# Side chains at the interface of a minibinder and an HNH endonuclease

The target is an HNH endonuclease from Gammaproteobacteria.

Target sequence: MINEPTTQKIKRPTSKKTLNELREIATSQTSEKLELKEKLQVIQYRSEAIKIYTKKRSKGYCEGCNEPAPFNTKSGPYLEVHHLTRLADGGADTPENVIALCPTCHRRVHYSTDKNTYNLTLINKAKDIEIKLQHTLDN

Starting binder sequence: HKSEEEKRREFMEMMREALPLLMELMGENERNPRMAEDALEIGGEYYQEMEERGKSPEQMRNILPYLLLEVVEEWRRRNQ

Predicted complex (target, then binder):
């Protein structure tokens, strides 16, 4: 039963999950012995979990510039999730490695002449956001 | 005895075979057939970047699933 692949569909965690549930999904381990297709499925699922986590954490505001998301969609305020260290470079799907950005800030961190300096600024912002959030959750 | 070009060709073929699978998982599978070729071009840019940073083909194979995900995300960014 587990070995029988079903029709492929986009798999993602629901937005009804709590921040703690989403972070646990995103940080789950992936076995190195899985076949490539199965690894892609697990990694894609975790990637969706951290994206949902980050958008919920942001409460509809760009975490880079602190302005409201530029518009709404059916799934909520429109923001894009940026990994501060790419997964391909050894980054992780962890709360401290992600930040919700408006399209302008997201393009800045990828394409601008100051992208590396800007990304360092965002690393510090994400750390501060998570420290404050953890204070709230622990209490 | 594999030349640098042969190593690149082998890696690009792995990406060529895997990108359609990932795109399907991410819901991109019913689009223009050129999407996978456009994504593969981005894959070549990432291969060159990793090679310039001194990554071995074995190191690149170890991160292939993450590299593929980054390729598709970059493709999406360029096509928005």
């Amino acid at each position: 039963m587990i070995n029988e692949p079903t029709t492929q569909k986009i798999k993602r965690p629901t937005s009804k999950k709590t921040l703690n549930e989403l972070r646990e999904i995103a940080t789950s381990q992936t076995s190195e012995k899985l076949e490539l297709k199965e690894k892609l499925q697990v990694i894609q699922y975790r990637s969706e979990a951290i994206k949902i986590y980050t958008k919920k954490r942001s409460k509809g505001y760009c975490e880079g510039c602190n302005e409201p998301a530029p518009f709404n969609t059916k799934s909520g305020p429109y923001l894009e999730v940026h990994h501060l260290t790419r997964l391909a470079d050894g980054g992780a799907d962890t709360p401290e490695n992600v930040i919700a950005l408006c399209p302008t800030c997201h393009r800045r961190v990828h394409y601008s002449t100051d992208k590396n300096t800007y990304n360092l600024t965002l690393i510090n912002k994400a750390k501060d956001i998570e420290i404050k959030l953890q204070h709230t959750l622990d209490n | 005895h594999k030349s640098e070009e042969e190593k690149r060709r082998e890696f690009m073929e792995m990406m060529r075979e895997a990108l359609p699978l990932l795109m399907e998982l991410m819901g991109e599978n019913e689009r223009n057939p050129r999407m996978a070729e456009d994504a593969l071009e981005i894959g070549g840019e990432y291969y060159q970047e990793m090679e310039e940073r001194g990554k071995s083909p074995e190191q690149m194979r170890n991160i292939l699933p993450y590299l593929l995900l980054e390729v598709v995300e970059e493709w999406r960014r360029r096509n928005q």

All structures and outcomes here come from comparing computed models, not from measurement.

## The surface around target L40, I43 and L87

Step 1. What do the binder replacements Y66V and L69I do? Y66 rests against target I43, L87 and A88, while L69 only grazes target I43, S47 and L87.

Prediction: The modelled interaction gets much weaker, and the starting design remains the running best. I69 meets target I43, Q44 and S47, but V66 keeps only L87, and binder I63 leaves target A88. Lost packing may contribute, as may placing two β-branched residues in a helix.

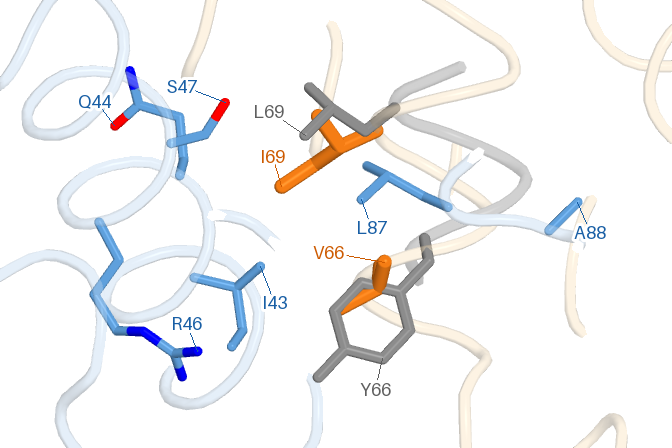
Y66V and L69I near target I43, S47, L87 and A88, with old side chains gray, new ones orange and target residues blue. Throughout, dashed lines are the polar contacts of just the one model drawn; the text counts only contacts that most of the models share.

Step 2. How do L25M, E49S and L69F fare? Binder L25 lies against target L40 and Q41, E49 forms a salt bridge with target R86, and L69 makes only glancing contact.

Prediction: Together they are expected to hurt and are dropped. M25 adds packing and a backbone hydrogen bond with target Q44, and F69 covers target L40, I43 and Q44, but S49 has no lasting partner. The lost salt bridge may outweigh the added packing.

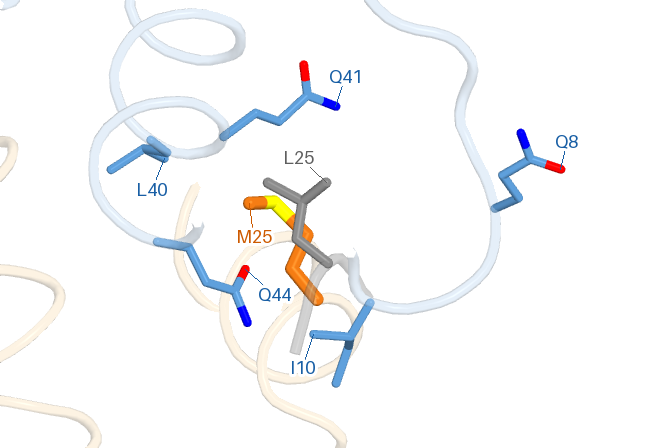
L25M beside target L40, Q41 and Q44.

Step 3. What about L25F, I63V and P65V? Binder L25 touches target L40 and Q41, I63 touches target A88, and P65 sits against target K39 and I43.

Prediction: This set is computed to be unfavorable and is not kept. F25 additionally reaches target K37, V63 still meets A88, and V65 trades K39 for L40. These contacts do not explain the decline.

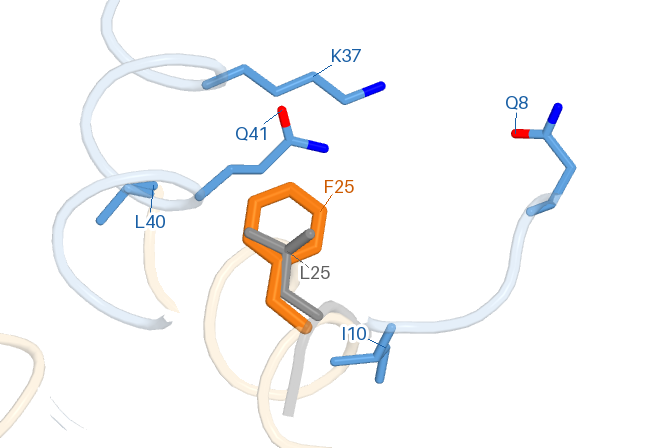
L25F beside target K37, L40 and Q41.

Step 4. What happens when P65D puts a negative charge where the binder's proline meets target K39 and I43?

Prediction: The modelled interaction is essentially unchanged, so P65 stays. D65 keeps target I43 and forms a salt bridge with R46. The binder shifts, gaining first-helix contacts with target L36 and L40, while its L22 and Y66 lose target L40 and I43, respectively. Gains and losses plausibly cancel.

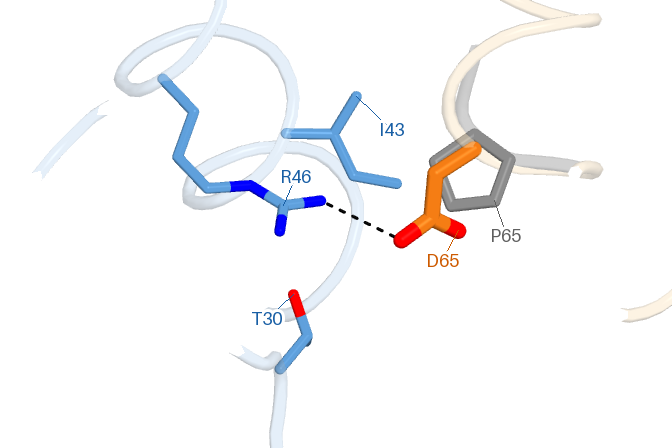
P65D near target I43 and R46, with the old binder laid onto the new pose.

Step 5. How does the binder respond to H1Q and Y66D? H1 has no regular contact with the target, while Y66 spans target I43, L87 and A88.

Prediction: The pair is expected to help, giving a new running best. Q1 remains unengaged, and D66 touches target L87 near the like-charged D93. Binder I63 loses target A88, but L69 settles onto target I43 and S47, and E70 hydrogen-bonds to the backbone of target L87. Removing the bulky ring may let the third helix sit closer.

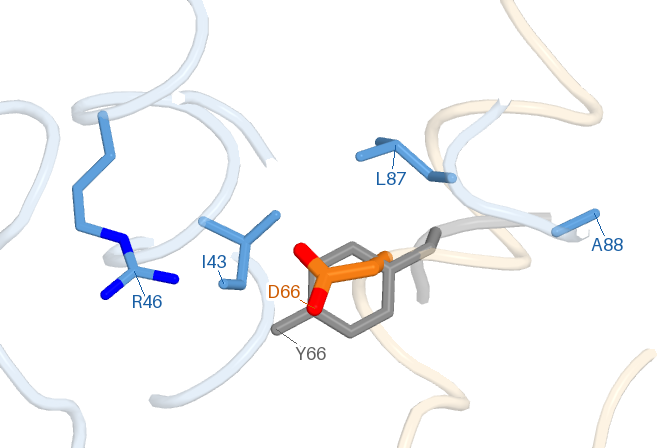
Y66D among target I43, R46, L87 and A88.

## The target's R86–D89 loop and the nearby helix

Step 6. What follows from M26E and R53E? Binder M26 brushes target I10 and Q44, and R53 forms a salt bridge with target D89 while lying near the positive R86.

Prediction: The result is computed to be strongly unfavorable, and neither replacement is kept. E26 meets target Q44, but E53 now faces D89 with a like charge. Binder R77 gains target H106, while L22 and P65 lose target L40 and K39, respectively. Turning attraction to D89 into repulsion is a likely cost.

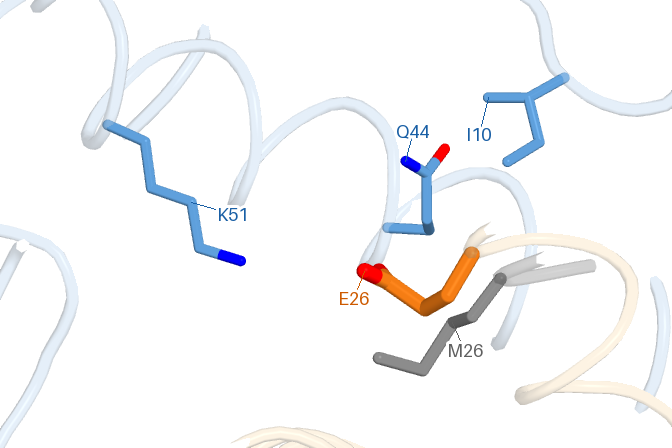
M26E near target I10, Q44 and K51.

Step 7. What is the effect of Y46Q, D66S and E70M? Binder Y46 touches target A88, and D66 touches target L87. E70 lies against target R86 and L87 and hydrogen-bonds to the latter's backbone.

Prediction: They are expected to hurt badly, so the running best stands. The pose shifts, Q46 and S66 scarcely reach the loop, and M70 retains only packing with target L87. Methionine cannot reproduce the carboxylate's hydrogen bond, which may account for part of the loss.

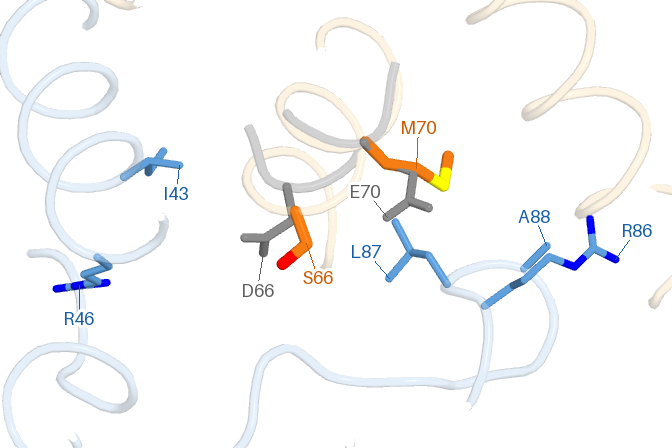
E70M and D66S near target R46, R86, L87 and A88.

Step 8. Where do L25F, E49D and L67Q lead? Binder L25 contacts target L40 and Q41, E49 pairs with target R86 near D89, and L67 skims target A88.

Prediction: The modelled interaction becomes far weaker, and the set is discarded. F25 adds target K37 and Q44, D49 keeps the salt bridge, and Q67 rests on A88, so the contacts offer no clear cause. L25F also features in step 3, but neither step isolates it.

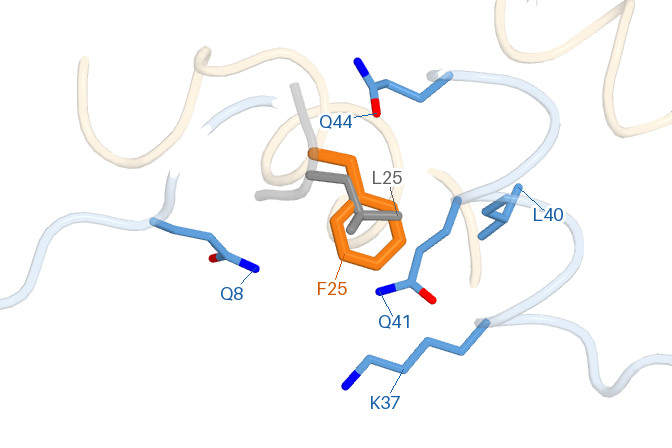
L25F with target K37, L40, Q41 and Q44.

Step 9. What if R53D, P65D and L69D add three aspartates? Binder R53 pairs with target D89, P65 meets target K39 and I43, and L69 rests on target I43 and S47.

Prediction: This is computed to be highly unfavorable and is not carried forward. The binder can no longer be placed reliably, so its contacts are unknown. Since P65D alone is neutral in step 4, suspicion falls on burying a charge at position 69 or setting D53 against target D89.

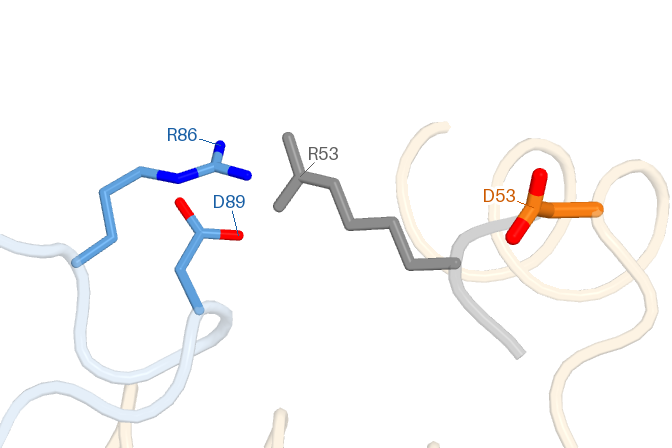
R53D near target R86 and D89, with the variant laid onto the earlier design's pose.

## Along the binder's third helix

Step 10. What does the charge reversal E73R do, given that binder E73 forms a salt bridge with target K51?

Prediction: The modelled interaction gets stronger, and R73 joins the running best. It hydrogen-bonds to target S47 and H83, lies against H83 and forms a salt bridge with D93. Binder L25, I63 and L64 also gain target Q44, L87 and L36, respectively. Arginine's reach and multiple hydrogen-bond donors probably more than repay the lost pairing with K51.

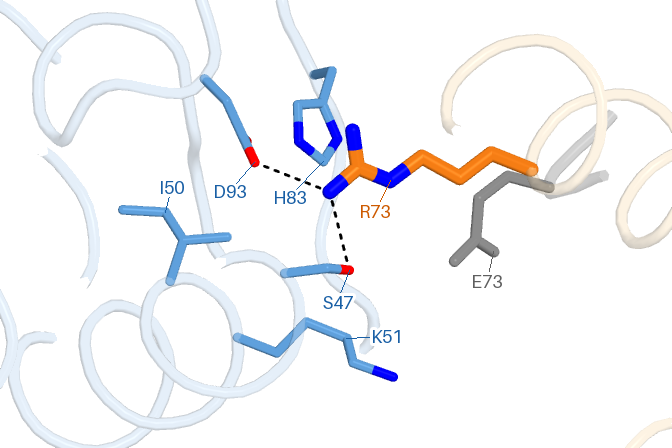
E73R among target S47, K51, H83 and D93.

Step 11. Does I63L, which moves a side-chain branch, matter where binder I63 touches target L87?

Prediction: It is computed to be about neutral, and I63 is retained. L63 also touches L87. Binder Y46, E49 and M50 gain packing along that target loop, while R53 and R73 lose hydrogen bonds to target A88 and S47, respectively. The exchange appears even.

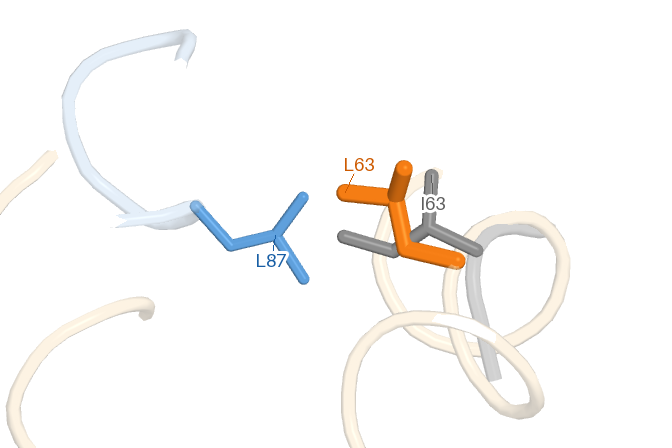
I63L beside target L87.

Step 12. How does L69Y fare, placing an aromatic ring where the binder's leucine meets target I43 and S47?

Prediction: This replacement is expected to hurt greatly, so leucine stays. Y69 touches the same residues and binder L68 gains target L40, but R73 loses its hydrogen bond to target S47 and its salt bridge with D93. The ring probably crowds the arginine, which sits one helical turn away.

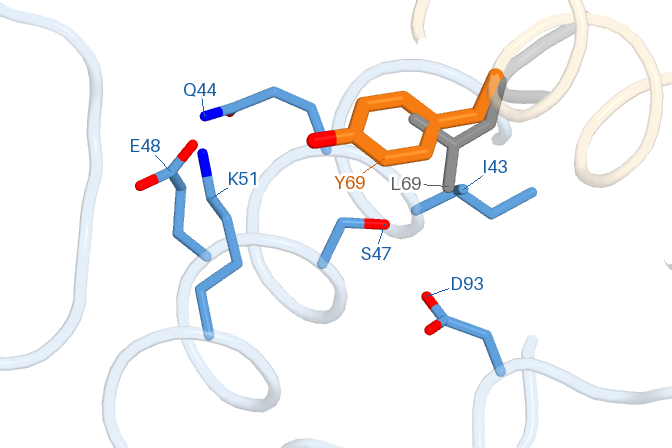
L69Y near target I43, S47 and D93.

Step 13. What comes of L21K and L69E? Binder L21, on the first helix, contacts target L40, and L69 contacts target I43 and S47.

Prediction: A much weaker modelled interaction leaves the running best in place. No dependable arrangement of the complex emerges. Both replacements put charges against nonpolar side chains, where shedding water is likely to be costly, though their shares cannot be separated.

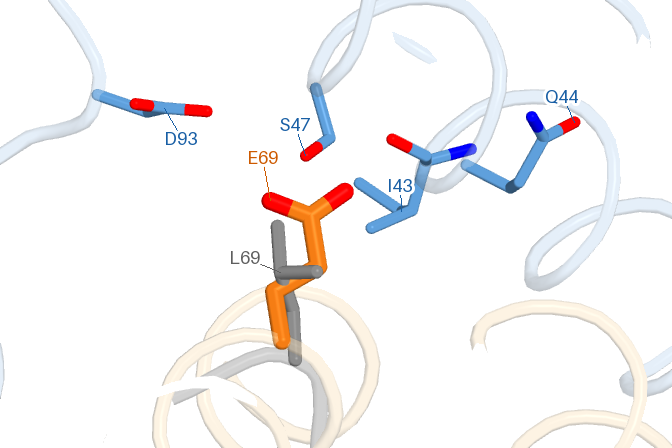
L69E near target I43, S47 and D93, with the variant laid onto the earlier design's pose.

Step 14. What do M15I and D66Q change? Binder M15 has no consistent target partner, while D66 forms a salt bridge with target R46 in the running best.

Prediction: The pair is computed to be very unfavorable and is set aside. I15 stays out of contact, Q66 touches target L87 without the salt bridge, and binder L21 gains target K37. Losing the charge opposite R46 is the likelier cause, although I15 could disturb the binder's own fold.

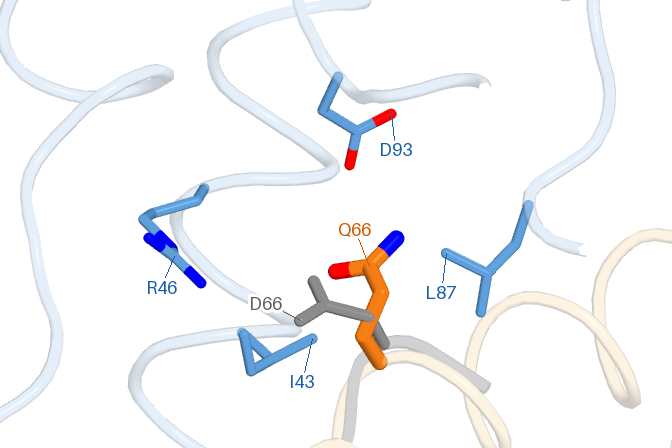
D66Q near target R46, L87 and D93.

Step 15. What happens with R73H, at the binder arginine that links target S47, H83 and D93?

Prediction: Histidine is expected to hurt, and arginine is kept. H73 only grazes target S47, K51 and H83. Binder Q80 gains a hydrogen bond to target R107, but D66 loses its bridge to target R46. Shorter and mostly uncharged, histidine seems unable to sustain the polar network.

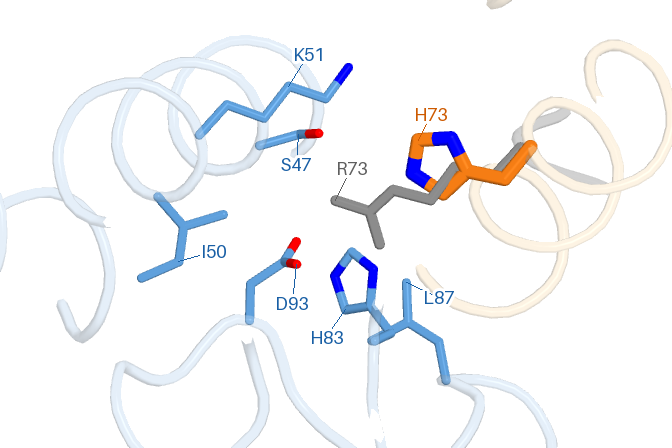
R73H among target S47, K51, H83 and D93.

Step 16. And I63P, where the binder's isoleucine leans on target L87?

Prediction: The modelled interaction weakens, so I63 remains. P63 makes no lasting contact, and binder M50 and L64 lose target A88 and L36, respectively. Given that leucine is tolerated here, proline may lack the necessary reach or alter the local backbone.

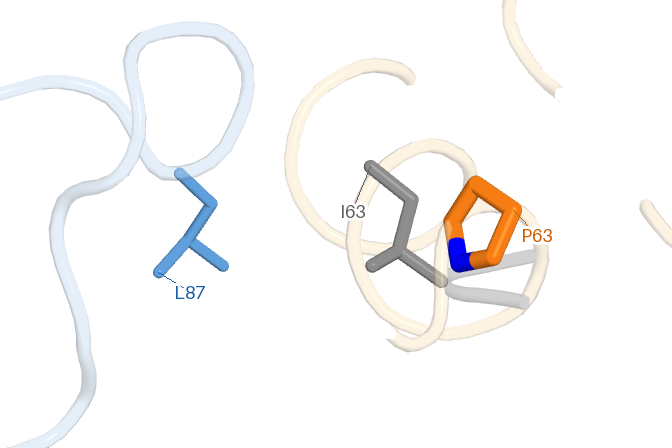
I63P beside target L87.

## Across the binder's three helices

Step 17. What results from the binder replacements L40A, R53K and L68A? Its own L40 has no regular target contact, and L68 just brushes target L40. R53, near target R86, pairs with target D89 and hydrogen-bonds to the backbone of A88.

Prediction: The combination is computed to be favorable and becomes the running best. Neither alanine engages the target, and K53 keeps the salt bridge but not the hydrogen bond. Binder E17 and A18 take over target L36 from L64, and A18 also meets target L40. Smaller side chains may let the first helix approach, but no single replacement can be credited.

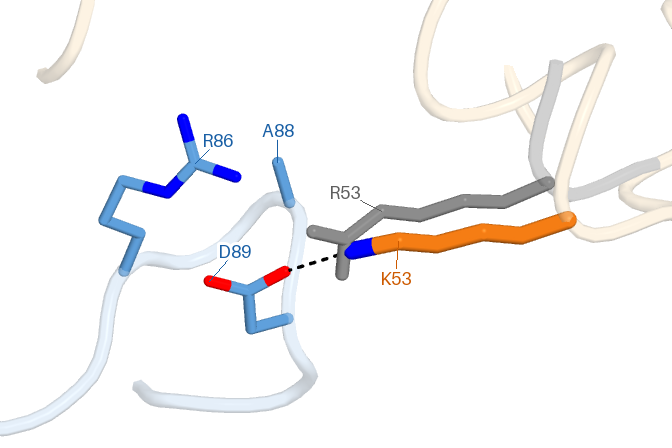
R53K near target R86, A88 and D89.

Step 18. How do L22R, P65E and L69Q play out? Binder L22 rests on target L40, P65 lightly touches target L36, K39, L40 and I43, and L69 meets target I43 and S47.

Prediction: They are expected to hurt severely and are dropped. The binder's position becomes too uncertain to read contacts from. As in steps 9 and 13, polar groups probably suit this largely nonpolar patch poorly.

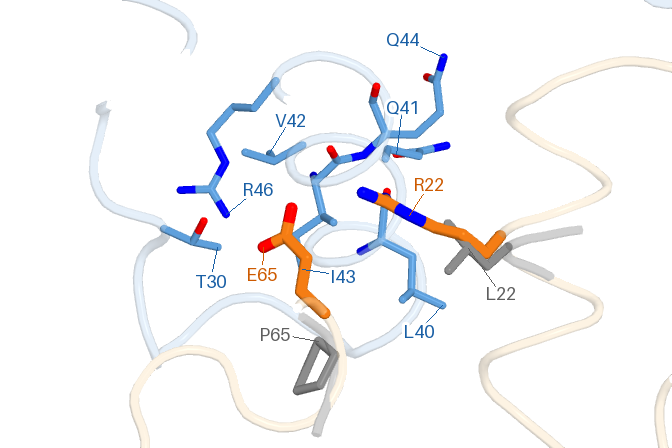
L22R and P65E near target L40, I43 and R46, with the variant laid onto the earlier design's pose.

Step 19. What about R73T and R77S? Binder R73 engages target S47, H83 and D93, and R77 lies against target H110.

Prediction: The modelled interaction gets weaker, so both arginines stay. T73 has no stable partner, and S77 only skims target Y111. The short side chains apparently cannot span the gap, consistent with step 15.

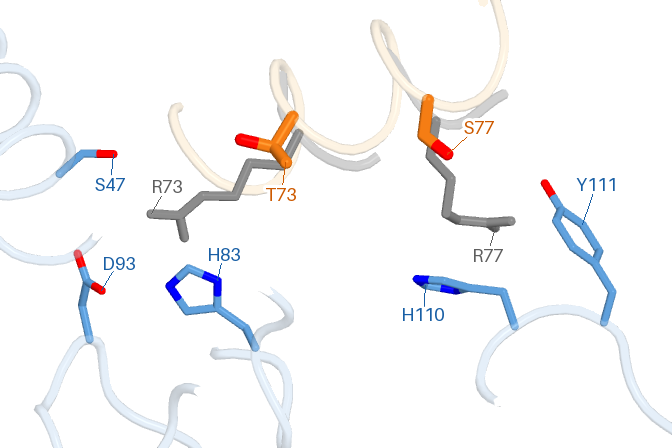
R73T and R77S near target S47, H83, D93, H110 and Y111.

## The whole interface

The overall best is the design from step 17, which carries H1Q, L40A, R53K, Y66D, L68A and E73R. Its modelled interaction is much stronger than the starting design's, and its interface is predicted with confidence.

Final binder sequence: QKSEEEKRREFMEMMREALPLLMELMGENERNPRMAEDAAEIGGEYYQEMEEKGKSPEQMRNILPDLALEVVREWRRRNQ

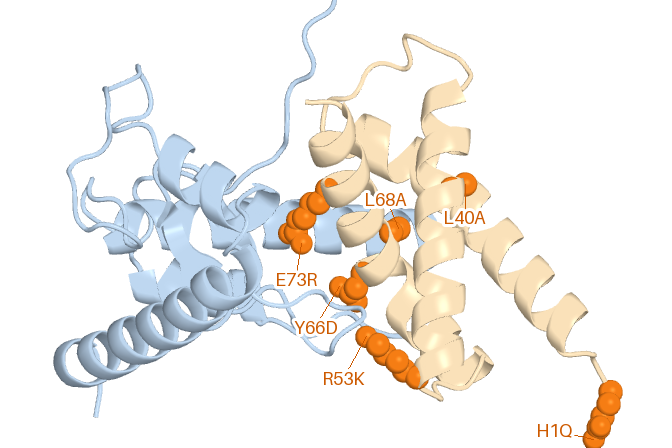
The final complex, with the target pale blue, the binder pale orange and side chains that differ from the start as orange spheres.

What does this target want from a binder?

The predictions favor nonpolar side chains along the target helix bearing L36, L40 and I43, supplied by binder A18, L21, L22, L25 and L69. At target L87 and A88, binder M50, L67 and an isoleucine or leucine at 63 provide further packing.

Around these patches, they favor well-placed charges: arginine at binder position 73 for target S47, H83 and D93, aspartate at 66 for target R46, and glutamate at 70 for the backbone of target L87 and A88. Binder E49 and a positive residue at 53 complement target R86 and D89. Of these charged positions, only 73 is tested on its own.

The predictions argue against tyrosine at binder position 69, proline at 63 and a short side chain at 73. With less certainty, because the replacements come in groups, they also favor avoiding polar residues at 21, 22 and 69, phenylalanine at 25, an acid at 53, and loss of the negative charge at 49, 66 or 70.